A phenylalanine near the C-terminus, on a helix it shares with a valine and a pair of lysines, is the most distinctive residue of this site. The target is a probable molybdenum cofactor guanylyltransferase from a Marinimicrobia bacterium, and the binder is a 65-residue minibinder. Every structure and binding outcome here comes from computer prediction, with nothing measured at the bench.

Target sequence: MISASAFILIGGKSDRFGSQKWQSIIAGKSVFDHIWDACSGFEHRFVIGKKKPHKLVKPFIFDELEIQAPINGLYTALKHSKTDWILLLSCDLPLIDADVFQTLWDTRTKEADAVIPVAYDRNQGTSALYHKRILPHLESTFQHADHSLYSLTEKLNSIKVEFRDDKRFWNMNTKKDFVEISNFIANKV

Starting binder: SNLAGLSPAERKRVRLRRIMRRIRRLLRRWDRLERRGGREARRQQERVIERAYRLLMRYFRIAAQ

Predicted complex (target, then binder):
């Protein structure tokens, strides 16, 4: 059990995939269901989006900000959270698992504002832990034009956790990604 | 059929393996087209991925039976 709240971001633009990629089926379950189940160890789990999908029965929070950027989802999550720490998680990591989240959780310090995975030489800001104390920094950031989650995380007291080329951070952005990830899951050779 | 003498479960596994082999061949063709480059190669890559995607949907339908 992780004494934090997981906030799973759905929606956004799916131009390269051409549909709601979180609804794509891999091994008999949607990408969303894989990700939701990976978060089952969190005290609370919520979905954040601009529109509530008709069939969704999970707890849902509207992202009321007009700009479509992950930092808006972070702000919404922190304002609603009853726990000090939250997981912000996008629905494009079909291989993500609970062991990643446990590793991030165990790496926290009292002073840290965030615990950010580094994989494929990139900060993975939409699969990371954030402390709610950063909320004033976010409110200040929105008064300026810079809405980049990357820029925010570089200003925070962040712990970086190296995963290298760990496939659990393989982003599903295209139909090619979907085919390759599905082949990886179905076949270990 | 080439599947004569196999149990239903064995026939299902063989069919799934054959589909996945075809998908892997399409992915290798995609990689060769990427190395070649150019506008025609990119058009062929789009068709290759669409074929692989359809085969994958068939794979999952069979696997769920």
């Amino acid at each position: 059990m992780i004494s934090a709240s997981a906030f799973i971001l759905i929606g956004g633009k799916s131009d390269r995939f051409g549909s709601q990629k979180w609804q794509s089926i891999i091994a008999g379950k949607s990408v969303f269901d894989h990700i939701w189940d990976a978060c089952s160890g969190f005290e609370h789990r919520f979905v954040i989006g601009k529109k509530k999908p008709h069939k969704l029965v999970k707890p849902f929070i509207f992202d009321e900000l007009e700009i479509q950027a992950p930092i808006n989802g972070l702000y919404t999550a922190l304002k609603h959270s009853k726990t000090d720490w939250i997981l912000l998680l996008s629905c494009d990591l079909p291989l993500i698992d609970a062991d990643v989240f446990q590793t991030l959780w165990d790496t926290r310090t009292k002073e840290a504002d965030a615990v950010i995975p580094v994989a494929y030489d990139r900060n993975q800001g939409t699969s990371a832990l954030y402390h709610k104390r950063i909320l004033p920094h976010l409110e200040s950031t929105f008064q300026h034009a810079d809405h980049s989650l990357y820029s925010l995380t570089e200003k925070l007291n962040s712990i970086k956790v190296e995963f290298r080329d760990d496939k659990r951070f393989w982003n599903m952005n295209t139909k090619k990604d979907f085919v390759e990830i599905s082949n990886f899951i179905a076949n270990k050779v | 059929s080439n599947l004569a003498g196999l149990s239903p479960a064995e026939r299902k596994r063989v069919r799934l393996r054959r589909i996945m082999r075809r998908i892997r061949r399409l992915l290798r063709r995609w990689d060769r087209l990427e190395r070649r480059g150019g506008r025609e190669a990119r058009r062929q890559q789009e068709r290759v991925i669409e074929r692989a995607y359809r085969l994958l949907m068939r794979y999952f339908r069979i696997a769920a039976q």

That phenylalanine is Phe178. The site runs along the target helix from Lys175 to Asn187 and includes a neighbouring loop, Ile25 to Gly28. The binder meets it with its first helix (positions 20 to 31) and its second (49 to 60). Below, residues numbered 175 and up are the target's, as are those identified as loop residues; all others are the binder's. Each variant is compared with the baseline, the best design so far.

## Variant 1: L27Y + F60Y

Leu27 rests against Val179 and Glu180, while Phe60 touches Ser182 and the target loop at Ile26 and Ala27. Predicted affinity decreases sharply, so the starting design remains the baseline. The variant has no reliable binding geometry. Both replacements add bulk and a hydroxyl, and either could crowd its neighbours.

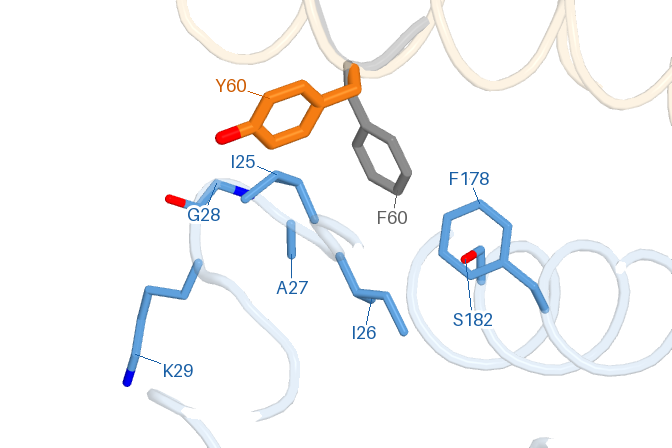
F60Y overlaid on the baseline pose near target Ile26, Ala27 and Ser182, with the old side chain gray, the new one orange and the target blue. Dashes in these pictures mark polar contacts in a single prediction; the discussion ignores those that don't recur across predictions.

## Variant 2: A52K + Y53R

Ala52 sits against Val179, and Tyr53 lies along Lys175 and Phe178. The pair brings a large decrease in predicted affinity and is dropped. The binder's placement becomes uncertain, plausibly because positive charges suit neither the hydrophobic patch nor the nearby lysines.

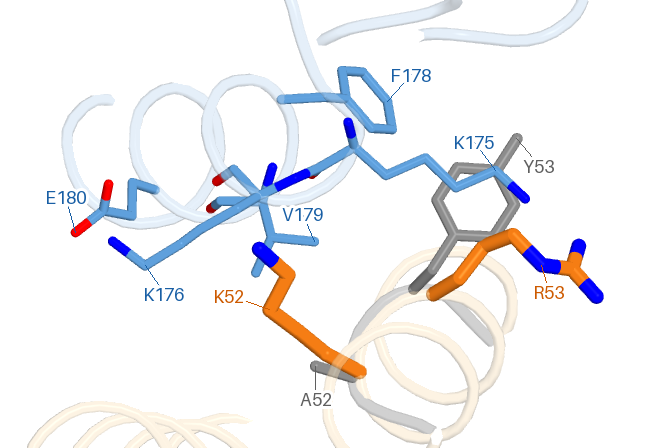
A52K + Y53R overlaid on the baseline pose near Lys175, Phe178 and Val179.

## Variant 3: R24Q + E50L + Y53Q

Arg24 grazes Asn183 and Asn187, Glu50 forms a salt bridge with Lys175, and Tyr53 contacts Lys175 and Phe178. Predicted affinity is essentially unchanged, and the baseline stays.

Gln24 still grazes both asparagines, Leu50 makes no lasting contact, and Gln53 keeps only Phe178. Elsewhere, Met20 gains Asn187, Leu27 gains Lys176 and Ile49 gains Val179, while Leu56 and Met57 lose Phe178 and Phe60 loses the loop's Ile26. These shifts may offset each other, and neither the salt bridge nor the tyrosine ring looks indispensable.

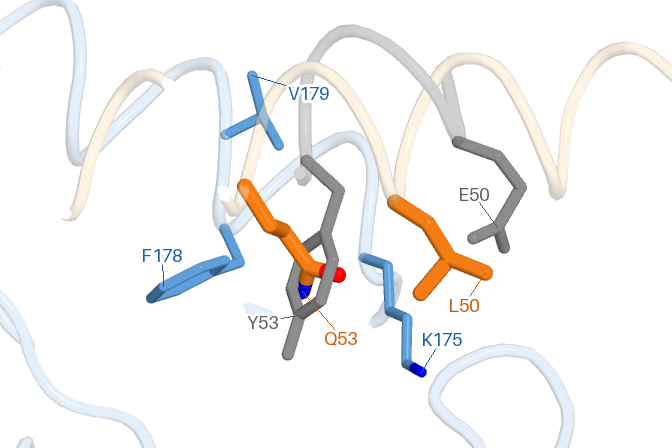
E50L + Y53Q beside Lys175, Phe178 and Val179.

## Variant 4: R24Q + M57Y

Arg24 lightly brushes the two asparagines, and Met57 leans on Phe178. Here predicted affinity decreases steeply, leaving no dependable pose and nothing to keep. Since variant 3 tolerates R24Q, suspicion falls on Tyr57, whose rigid ring may fit Phe178 less easily than a flexible methionine.

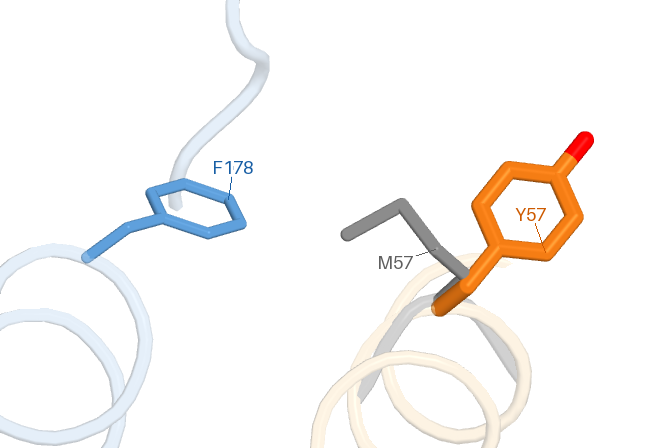
M57Y overlaid on the baseline pose next to Phe178.

## Variant 5: E50D + Y59F

Glu50 pairs with Lys175, and Tyr59 touches Ala186. Predicted affinity decreases, though less drastically than in variant 4, and both replacements are discarded. The pose is uncertain. Aspartate has a shorter reach, but variant 3 loses that salt bridge without net cost, so the contacts leave this result unexplained.

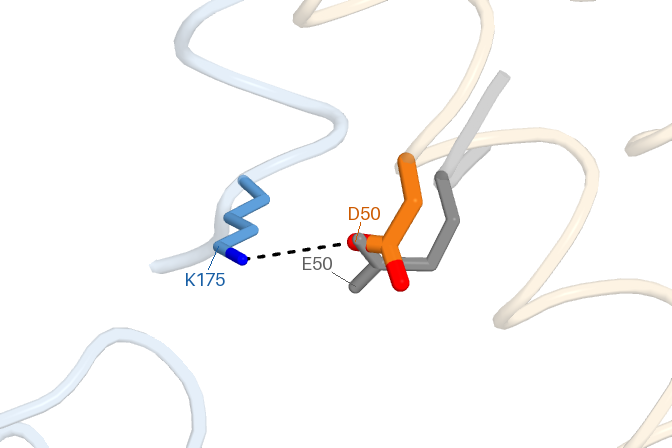
E50D near Lys175.

## Variant 6: L27E + F60Y

Leu27 covers Val179 and Glu180, and Phe60 sits between the target loop and Ser182. The result is a large decrease in predicted affinity, so the baseline holds. No convincing complex forms. Glu27 could be repelled by Glu180, although F60Y, shared with variant 1, might explain both losses.

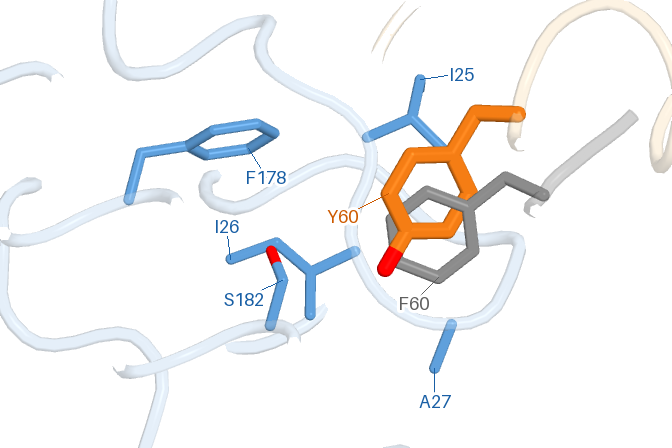
F60Y near the target loop's Ile26 and Ala27, and Ser182.

## Variant 7: A52Q + Y53A

Ala52 contacts Val179, with Tyr53 alongside on Lys175 and Phe178. Predicted affinity decreases heavily, and the pair is set aside. The docking is unreliable. Glutamine may be too big for position 52, or alanine too short to reach Phe178 as tyrosine and glutamine do.

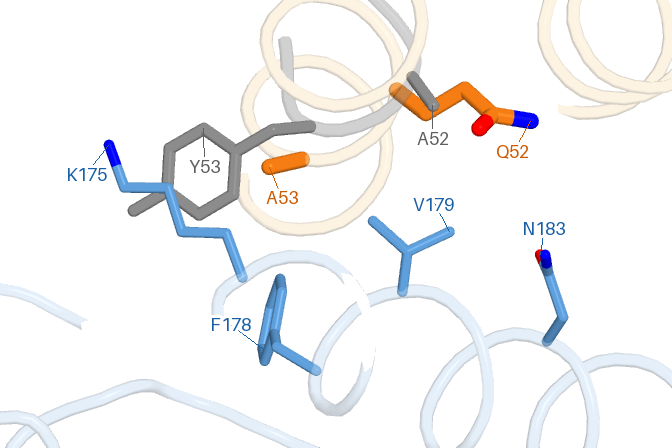
A52Q + Y53A near Lys175, Phe178 and Val179.

## Variant 8: R24D + F60H

Arg24 only skims Asn183 and Asn187, while Phe60 meets Ser182 and the loop's Ile26 and Ala27. Predicted affinity increases greatly, making this the new baseline.

Asp24 just grazes Asn183. His60 nestles against the target loop's Ile25 and hydrogen-bonds to its backbone. Loops often expose backbone groups that phenylalanine cannot satisfy, so this bond is the likelier source of the gain, though the replacements are not tested separately.

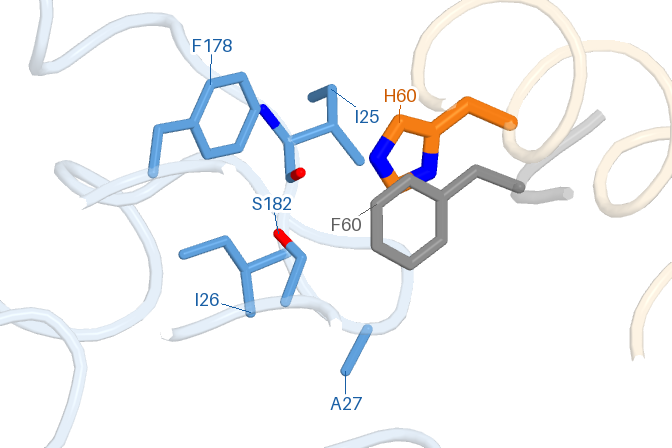
F60H beside the target loop from Ile25 to Ala27, with Phe178 and Ser182.

## Variant 9: W30N + A52D + Y59F

Trp30 lies against Lys176, Ala52 against Val179, and Tyr59 now scarcely reaches Ala186. With these replacements predicted affinity decreases sharply, and none is kept. The binder finds no clear position. Losing tryptophan's broad surface and pressing a carboxylate against valine are both plausible costs.

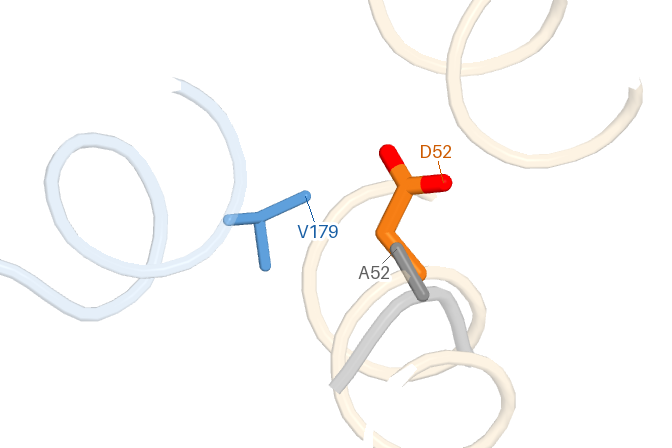
A52D next to Val179.

## Variant 10: I49L + H60Q

Ile49 contacts Lys175 and Lys176, and His60 holds the target loop at Ile25. Predicted affinity increases, and the baseline takes both replacements.

Leu49 touches the same lysines, and Gln60 preserves the backbone hydrogen bond. Asp31 gains a salt bridge to Lys176, while also approaching the like-charged Glu180. Tyr53 picks up Val179 as Ala52 largely lets go. A small repositioning may explain the gain, but neither replacement can be credited alone.

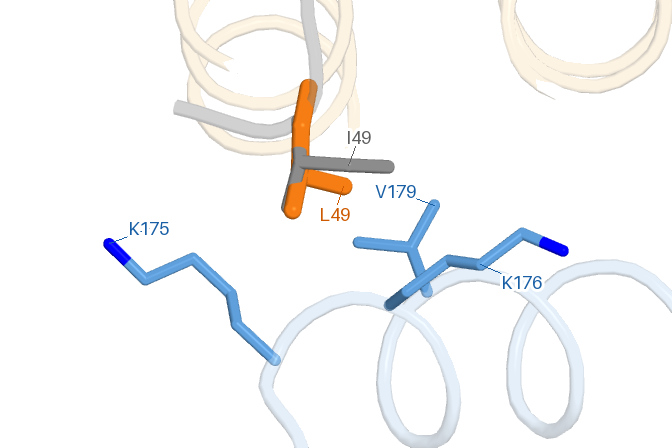
I49L beside Lys175, Lys176 and Val179.

## Variant 11: M20Q + A52I + Y53F

Met20 touches Asn183 and Ala186, with a backbone hydrogen bond to Asn183. Ala52 skims Val179, and Tyr53 spans Lys175, Phe178 and Val179. A large decrease in predicted affinity follows, so the baseline is unchanged. No trustworthy pose emerges. Branched Ile52 may push the helices apart, or polar Gln20 may cover Ala186 poorly.

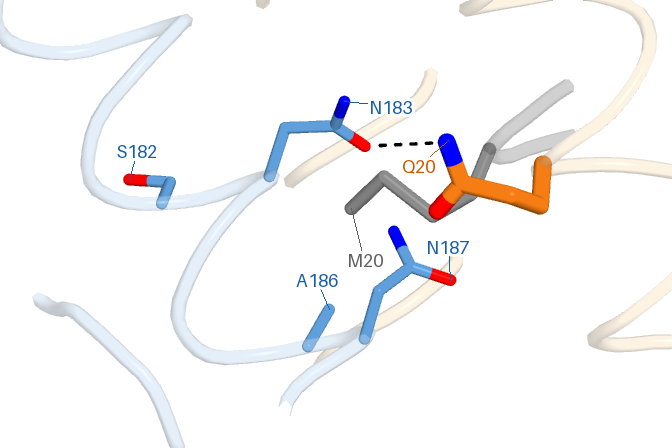
M20Q near Asn183, Ala186 and Asn187.

## Variant 12: M20S + L27H

Met20 contacts Asn183 and Ala186, while Leu27 now reaches Lys176, Val179, Glu180 and Asn183. Predicted affinity decreases drastically, and the variant is abandoned. Its placement is unresolved, probably because both replacements remove hydrophobic surface from the binder's first helix.

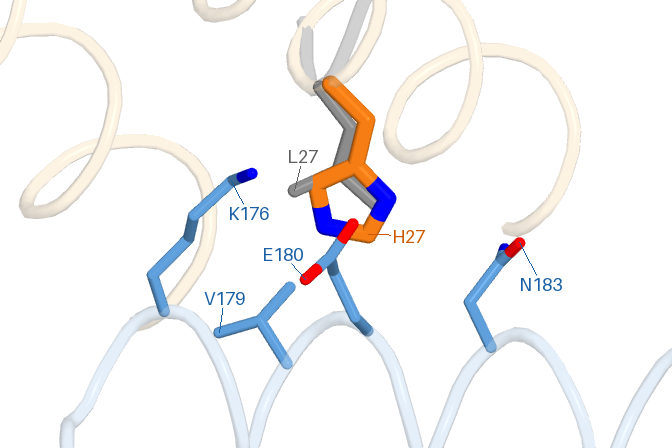
L27H overlaid on the baseline pose near Lys176, Val179, Glu180 and Asn183.

## Variant 13: Y53K + L56F + M57F

All three original residues touch Phe178. Tyr53 also reaches Lys175 and Val179, and Leu56 reaches Val179 and Ser182. Together the replacements decrease predicted affinity by a wide margin and are not retained. The pose is ill defined. Two new rings may overfill the space around Phe178, and Lys53 brings positive charge near Lys175.

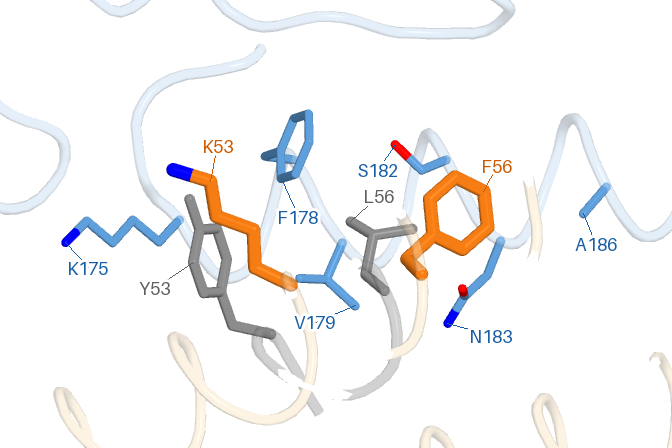
Y53K + L56F near Lys175, Phe178, Val179 and Ser182.

## Variant 14: D31E + L56D

Asp31 bridges to Lys176 close to Glu180, and Leu56 covers Phe178, Val179 and Ser182. Predicted affinity decreases steeply, so the baseline stands. The complex cannot be placed with confidence. D31E conserves charge, which makes burying Asp56 against hydrophobic side chains the likelier problem.

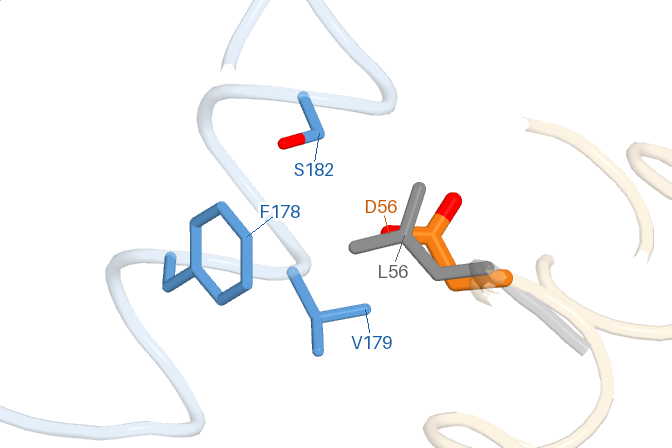
L56D overlaid on the baseline pose near Phe178, Val179 and Ser182.

## Variant 15: D24R + L49I + L56A

Asp24 grazes Asn183, Leu49 contacts Lys175 and Lys176, and Leu56 sits on Phe178, Val179 and Ser182. This time predicted affinity increases, and all three replacements enter the baseline.

Positions 24 and 49 are back to their starting residues. Ile49 keeps both lysines, and Arg24 now hydrogen-bonds to Asn183 and Asn187. Ala56 retains Phe178 and Val179, and Ala52 regains Val179. Gln60 adds contact with the loop's Ile26 and a hydrogen bond to the backbone of its Ala27. Met20 loses its hydrogen bond, and Leu27 loses Glu180 and Asn183. The smaller residue at 56 may let the second helix settle closer, though its effect is not isolated.

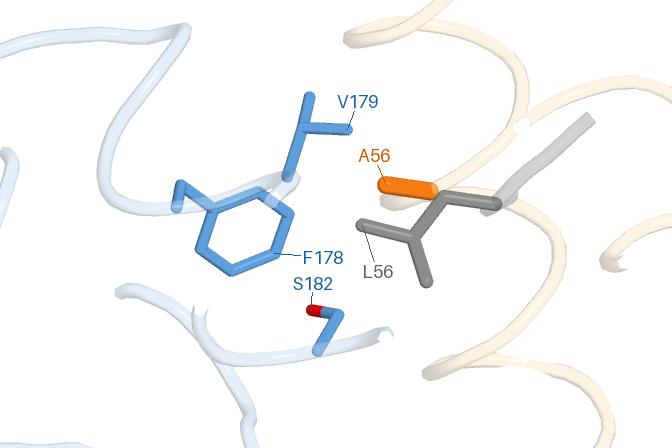
L56A beside Phe178, Val179 and Ser182.

## Variant 16: A52V + Q60A

Ala52 touches Val179. Gln60 lies against the target loop's Ile25 and Ile26, hydrogen-bonding to the backbone of its Ala27 and to Ser182. Predicted affinity decreases sharply, and neither replacement survives. There is no reliable pose. Ala60 cannot supply those bonds, and Val52 may crowd Val179.

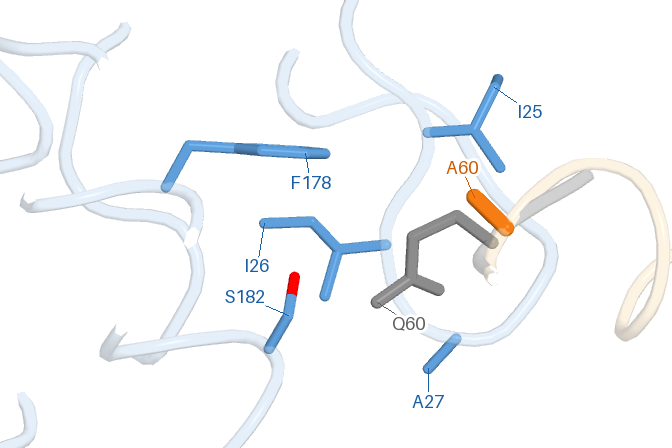
Q60A overlaid on the baseline pose near the target loop from Ile25 to Ala27, and Ser182.

## Variant 17: A52K + Y59R

Ala52 faces Val179, and Tyr59 is in marginal contact with Ala186. The outcome is a large decrease in predicted affinity, leaving the baseline in place. The binding mode is uncertain. Lys52, shared with variant 2, is the main suspect, being long and charged where space appears tight.

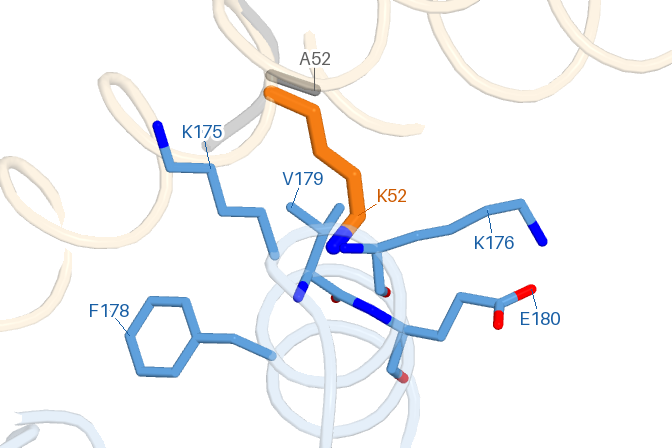
A52K overlaid on the baseline pose near Lys175, Lys176 and Val179.

## What the target wants

The best design is variant 15, with a confidently modelled interface and far higher predicted affinity than the start. Its net changes are just L56A + F60Q.

Final binder: SNLAGLSPAERKRVRLRRIMRRIRRLLRRWDRLERRGGREARRQQERVIERAYRLAMRYQRIAAQ

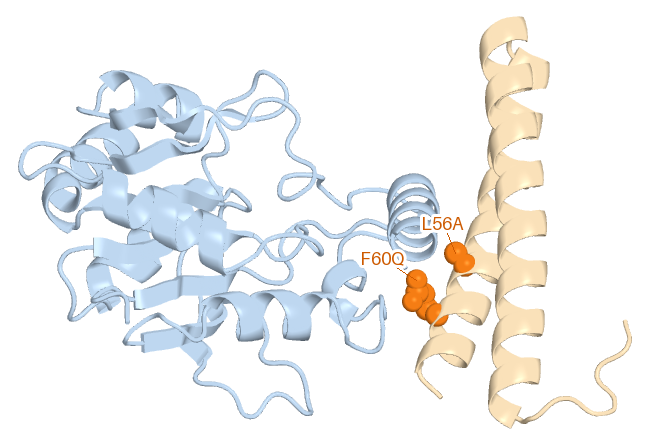
The final complex, with the target pale blue, the binder pale orange and side chains that differ from the start as orange spheres.

The predictions favor small, nonpolar residues at the centre: alanine at 52 against Val179, and alanine at 56 against Phe178 and Val179. Larger side chains surround them, with Tyr53 and Met57 on Phe178, Leu27 on Val179, Met20 on Asn183 and Ala186, and Trp30 and Ile49 along the lysines. Position 49 also accepts leucine, and 53 tolerates glutamine.

At the edges they favor hydrogen bonding. Position 60 does best with glutamine or histidine reaching the target loop's backbone, and Arg24 can engage Asn183 and Asn187. Glu50's salt bridge to Lys175 appears optional.

The things to avoid are anything larger than alanine at 52, charge at 53 or 56, new rings at 56 or 57, polar residues at 20 or 27, and tyrosine or alanine at 60. Each of these appears only alongside other replacements, so the overall pattern is firmer than any single warning.